The target was a bacterial type II toxin-antitoxin system RelE/ParE family toxin: MPRTTIIFFRTADGEVPFLTWLDELRDTNDRAFTKCLYMVDLLRQFGHELRRPQADSLRDGVYELRTKVGRVNYRVLYGFVGKDVVLVSHGITKEKEVPDKEIDTAVARLALFEQNPKRHTAVDQQAEDKEE

We started from this 63-residue minibinder: SNEERIAELEAKIEVVEDFYDSQRAKYRRNGGKFTKEEEKLYRRFMKKHKRLLREYREAKAAQ

Here is the predicted structure of the unmutated complex.
Amino acid sequence: MPRTTIIFFRTADGEVPFLTWLDELRDTNDRAFTKCLYMVDLLRQFGHELRRPQADSLRDGVYELRTKVGRVNYRVLYGFVGKDVVLVSHGITKEKEVPDKEIDTAVARLALFEQNPKRHTAVDQQAEDKEE
Amino acid sequence: SNEERIAELEAKIEVVEDFYDSQRAKYRRNGGKFTKEEEKLYRRFMKKHKRLLREYREAKAAQ
């Protein structure tokens, strides 16, 4: 099975929201950090074959990866930007539904990436694939 | 360290086991049936679960 390429969205000013969020998780909940990284690895391995309930479609081409630790839910918002190529917009820590504003942000980031992929690609995210 | 590896494996195992819980709930809602695609995905996760459990037992035994 060909692996899916994972790209992390980079803002115009060089921030990588998903990695910033992960750094916060590593400091506050190491288990959530590990689970979210593993979910991205599963996305790399399964790509579009991940379906409900593991990965769910939200709207406008945006999907979510889903995991939890205790009562706290973690979501990673992403979309497909090419054949077997995924853009990860950002992560969310939540107790309820994903707010519409977060989905709108991911939709906008997919559009920005499409307009200028080089500007919105975090460069080093694919260096450390794990073998199965 | 071995302690860090054990904790990593426990988190990964929990992710895979959460998958099973969700799939079983879906199965019950759908009248006890999976599509062929769902069955294939379920089996791939079973394979990962079995591998993770083996690695976990080996890491625990090495303590």

Every structure and binding effect here was computed, and none was measured.

The first mutant carried E14D, and it was predicted to engage the target about as well as the starting design, our initial template. On the binder's first helix, E14 formed salt bridges with the target's R31 and K35. The shorter aspartate kept both, which may be what mattered, although K35 lost its packing with this position and its bridge to binder D18. The template kept E14.

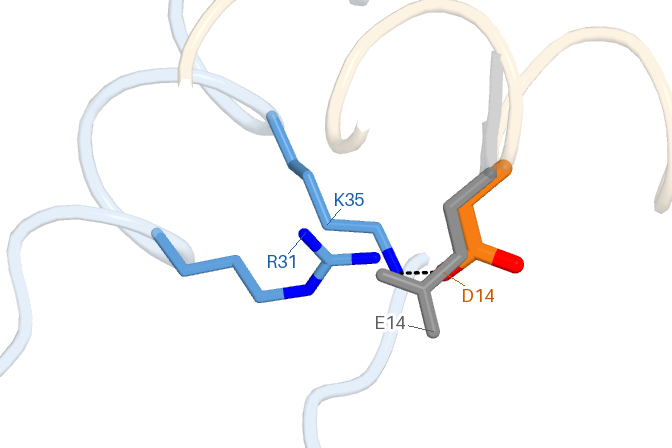
E14D beside target R31 and K35, with the old side chain in gray, the new one in orange and target residues in blue. Dashes in these pictures mark polar contacts in a single prediction; the text counts only contacts that most of the models share.

The binder with V15D, one position along, fell far short of the template in predicted binding. Valine had rested against the target's K35 and Y38, whereas aspartate found no lasting partner and the binder sat differently. Putting a charge into this nonpolar contact was probably costly.

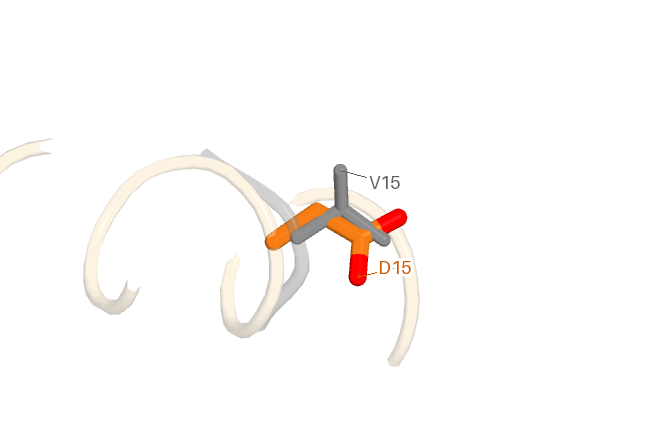
V15D, with the old binder laid onto the new pose and no target residue near enough to draw.

The expected effect of V15I was neither stronger nor weaker binding. Isoleucine preserved the packing against target K35 and Y38, reached M39 and made a backbone hydrogen bond to Q54, while binder D18 lost its salt bridge. The site seemed to want a hydrophobic side chain and to tolerate one more carbon. V15 stayed.

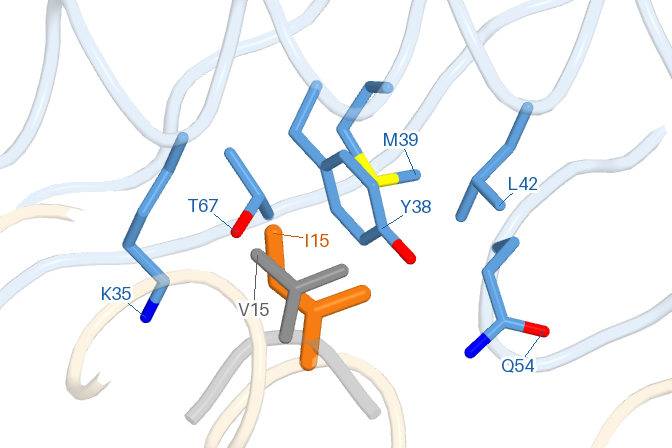
V15I among target K35, Y38, M39, L42, Q54 and T67.

With A11Q in place, the modelled hold on the target was far worse than the template's. This first-helix alanine lay against the target's R31 and T34. Glutamine touched K35 as well, but farther along, binder S22 came away from target P53. A long side chain here may have kept the helix from settling.

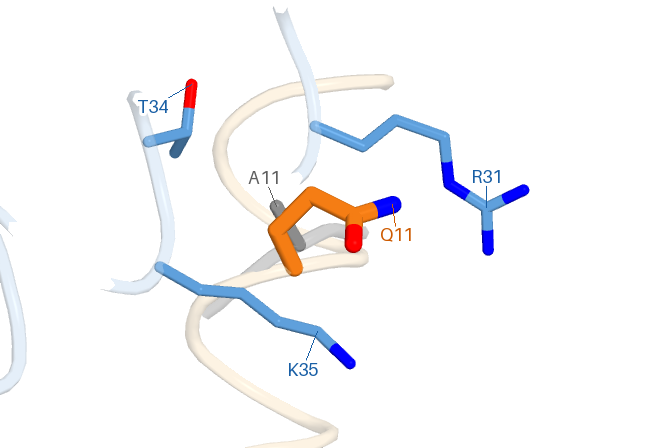
A11Q with target R31, T34 and K35.

The F45L mutant roughly matched the template in predicted binding. From the binder's second helix, phenylalanine had covered the target's hydrophobic L42, F46 and L50, of which leucine reached only F46. Binder F19 picked up F46 and L50, and binder S22 gained a hydrogen bond to target Q54, perhaps compensating for this and for lost contacts with target K35. The mutation was not retained.

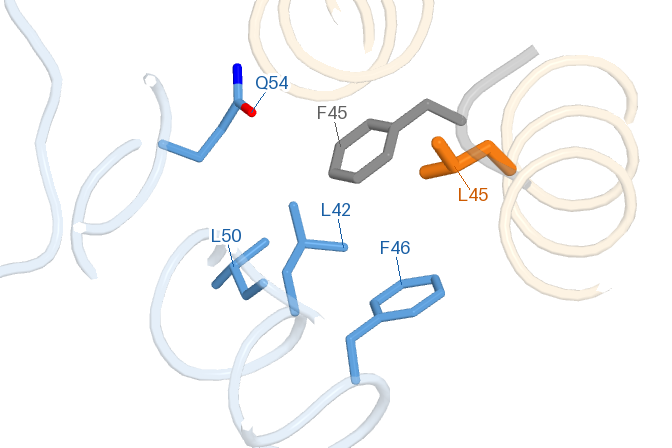
F45L with target L42, F46, L50 and Q54.

The computed effect of K12F was much weaker binding. Lysine had lain along the target's Y38 from the first helix. An aromatic ring might seem a natural partner for tyrosine, but this mutant could not be placed reliably on the target, so its contacts offered no explanation.

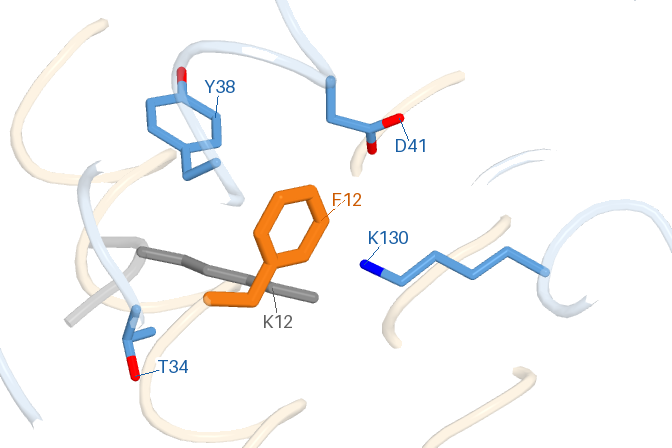
K12F with target T34, Y38, D41 and K130.

With K40M, the target was predicted to be held about as well as before. This second-helix lysine only grazed the target's M1, and methionine made no persistent contact, suggesting a peripheral position. The bridge from binder D18 to target K35 disappeared again, and the template was unchanged.

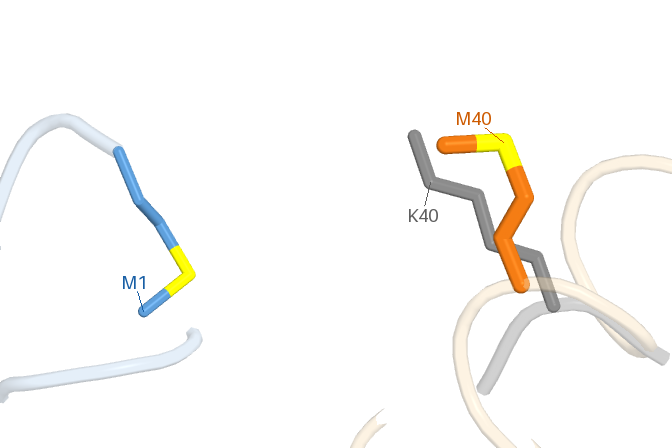
K40M near target M1.

The binder with F19I was predicted to outbind the template. Both side chains leaned from the first helix onto Q54, in a target loop. With isoleucine, binder S22 gained a hydrogen bond to Q54, while binder D18 and F45 lost their contacts with target K35 and L50, respectively. The smaller residue may have let the helix fit this loop better. This mutant became the template.

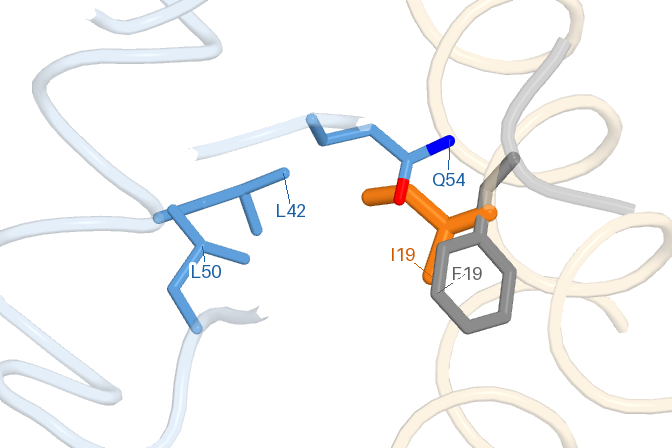
F19I with target L42, L50 and Q54.

E55I was expected to weaken binding greatly. The glutamate, late in the second helix, had no stable contact with the target, yet replacing it left no dependable binding arrangement. No lost contact of that side chain could account for the result.

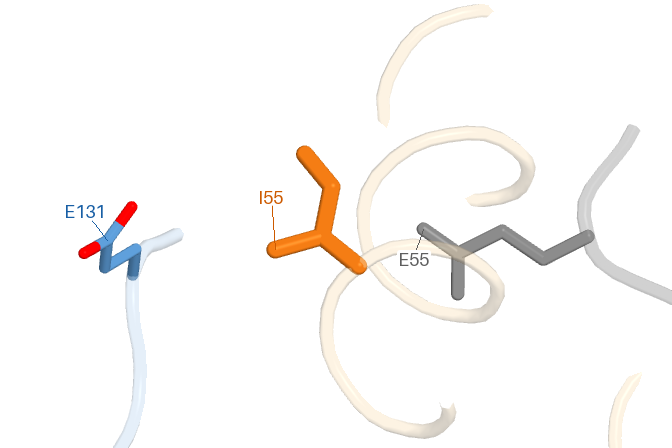
E55I near target E131, with the mutant laid onto the template's pose.

With K48Y in place, predicted engagement was far poorer than the template's. This second-helix lysine did two jobs, packing against the target's L42 and F46 and hydrogen bonding to Q45. With tyrosine, the binder's placement became uncertain. A rigid ring presumably could not stand in for a flexible chain with a charged tip.

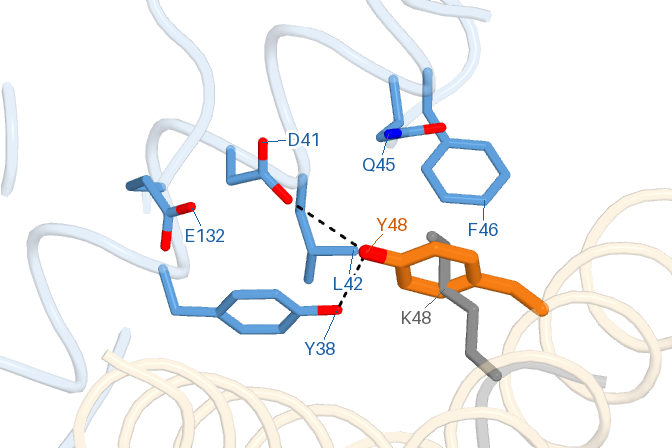
K48Y among target Y38, D41, L42, Q45, F46 and E132.

The binder with A11V underperformed the template in the predictions. Like glutamine earlier, valine added target K35 to the contacts with R31 and T34, and again binder S22 lost something, this time its hydrogen bond to target Q54. Both mutations suggested that position 11 needed to stay small.

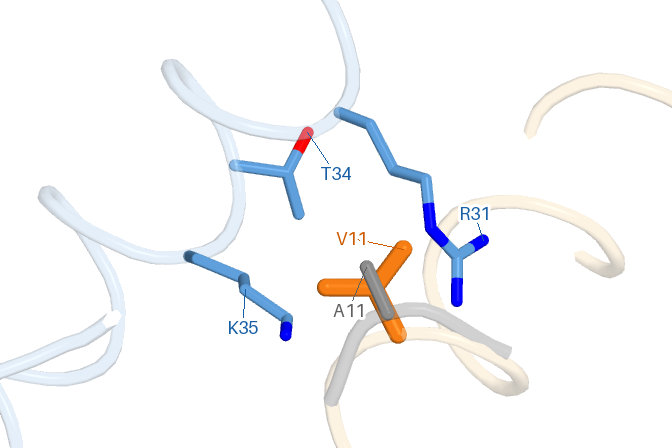
A11V with target R31, T34 and K35.

The predicted effect of E55L was stronger binding. Where glutamate had no regular partner, leucine packed against E132 at the target's C-terminal end. Binder R5 gained a salt bridge to E132 and binder K48 a hydrogen bond to its backbone, although the like charge of binder E8 also came close. Removing a negative charge may have helped this acidic tail approach, but isoleucine had removed it too. The difference could lie in leucine's shape, or in its being more comfortable in a helix than a beta-branched residue. E55L joined F19I in the template.

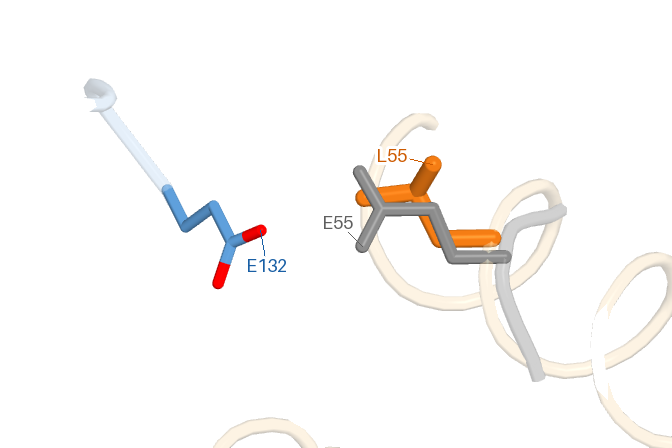
E55L beside target E132.

With R54K, modelled binding stayed about level with the new template. Neither arginine nor lysine made sustained contact with the target from this second-helix position, and the positive charge was conserved. R54 remained.

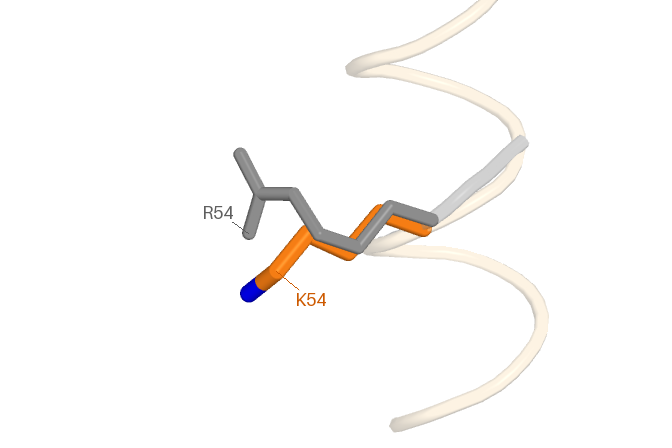
R54K, with no target residue near enough to draw.

The K48M mutant was predicted to bind far less well than the template. By now the lysine touched the target's E132 as well as L42 and F46, and it hydrogen bonded to Q45 and the E132 backbone. Methionine offered a similarly flexible chain without the amino group, and it gave no trustworthy pose. Taken with K48Y, this pointed to the charged, hydrogen-bonding tip as important.

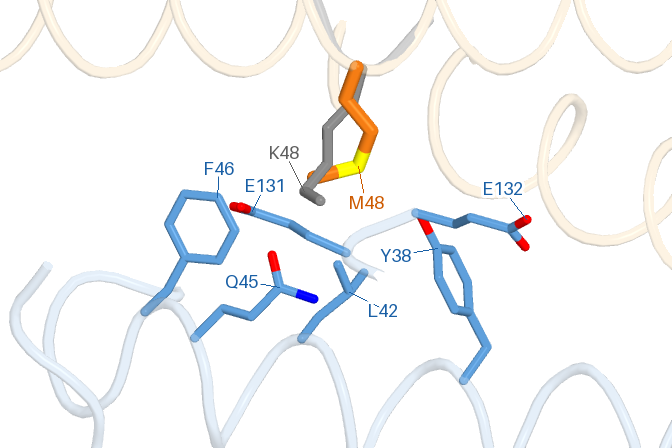
K48M laid onto the template's pose, with target Y38, L42, Q45, F46, E131 and E132.

The expected result of R5G was weaker binding. Early in the first helix, arginine had formed a salt bridge with target E132, and glycine had nothing to replace it with. E132 also lost its bridge to binder K12 and its backbone hydrogen bond with binder K48, and it moved away from binder E8. The arginine probably helped hold the tail in place, though glycine may also have loosened the helix.

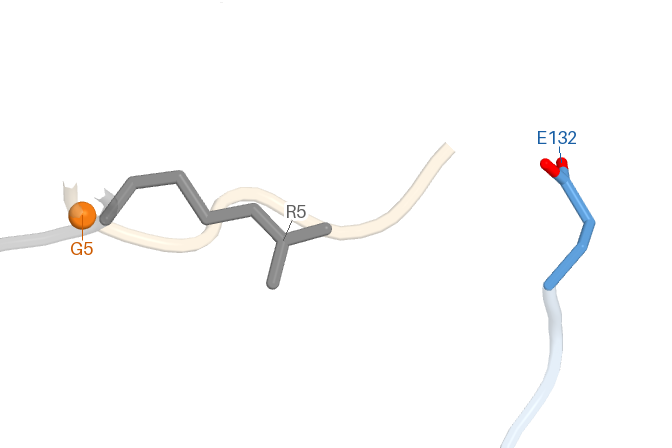
R5G beside target E132.

With Y20L in place, the target was predicted to be engaged better than by the template. Neither tyrosine nor leucine at this first-helix position touched the target consistently, so the contacts did not explain the gain. An effect on the binder's own fold was one possibility. Y20L was carried into the template.

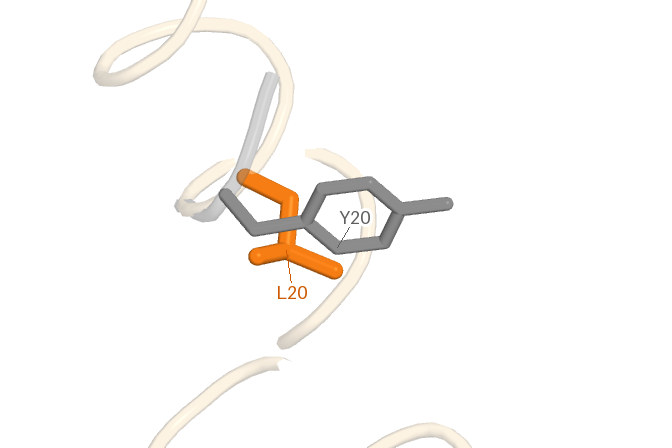
Y20L, with no target residue within drawing distance.

The binder with E14D, now made on this updated template, about matched it in computed binding. Aspartate again kept the salt bridges to target R31 and K35, while binder A11 lost its packing against R31. Charge seemed to count for more than length at position 14, and the glutamate stayed.

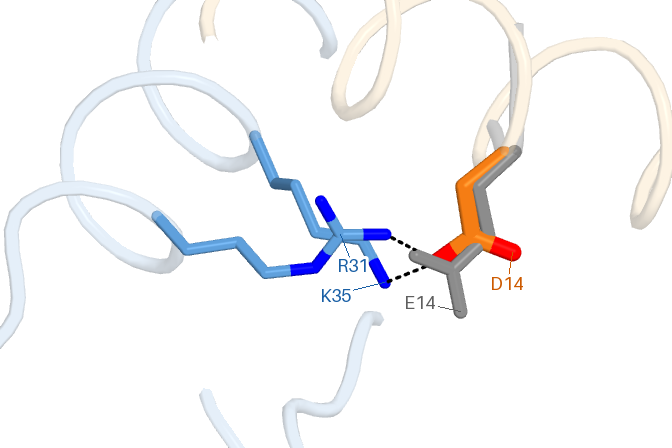
E14D in the updated template, with target R31 and K35.

The best design overall therefore carried F19I, Y20L and E55L. Its interface was modelled with confidence, and it was predicted to bind far better than the starting design. This was its sequence: SNEERIAELEAKIEVVEDILDSQRAKYRRNGGKFTKEEEKLYRRFMKKHKRLLRLYREAKAAQ

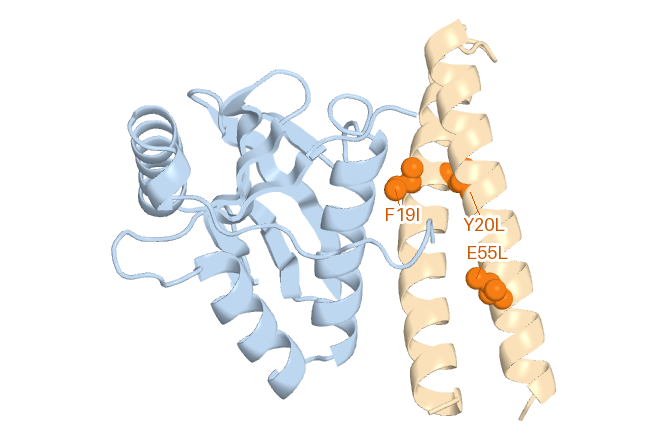
The whole final complex, with the target in pale blue, the binder in pale orange and the side chains changed by F19I, Y20L and E55L as orange spheres.

So what did this target want from a binder? Along the first helix, the predictions favored a small alanine at 11 against target R31 and T34, either acidic residue at 14 for R31 and K35, and valine or isoleucine at 15 against K35 and Y38. They preferred isoleucine to phenylalanine at 19, with binder S22 hydrogen bonding to target Q54, and leucine to tyrosine at 20, away from the contacts.

Along the second helix, they favored phenylalanine or leucine at 45 over the hydrophobic patch around target F46, and lysine at 48 to combine packing with hydrogen bonds. The target's acidic tail was best met by arginine at 5, lysine at 12 and leucine at 55. The things to avoid, by these predictions, were a larger residue at 11, a negative charge at 15, phenylalanine at 12, glycine at 5, isoleucine at 55, and trading the lysine at 48 for an uncharged side chain.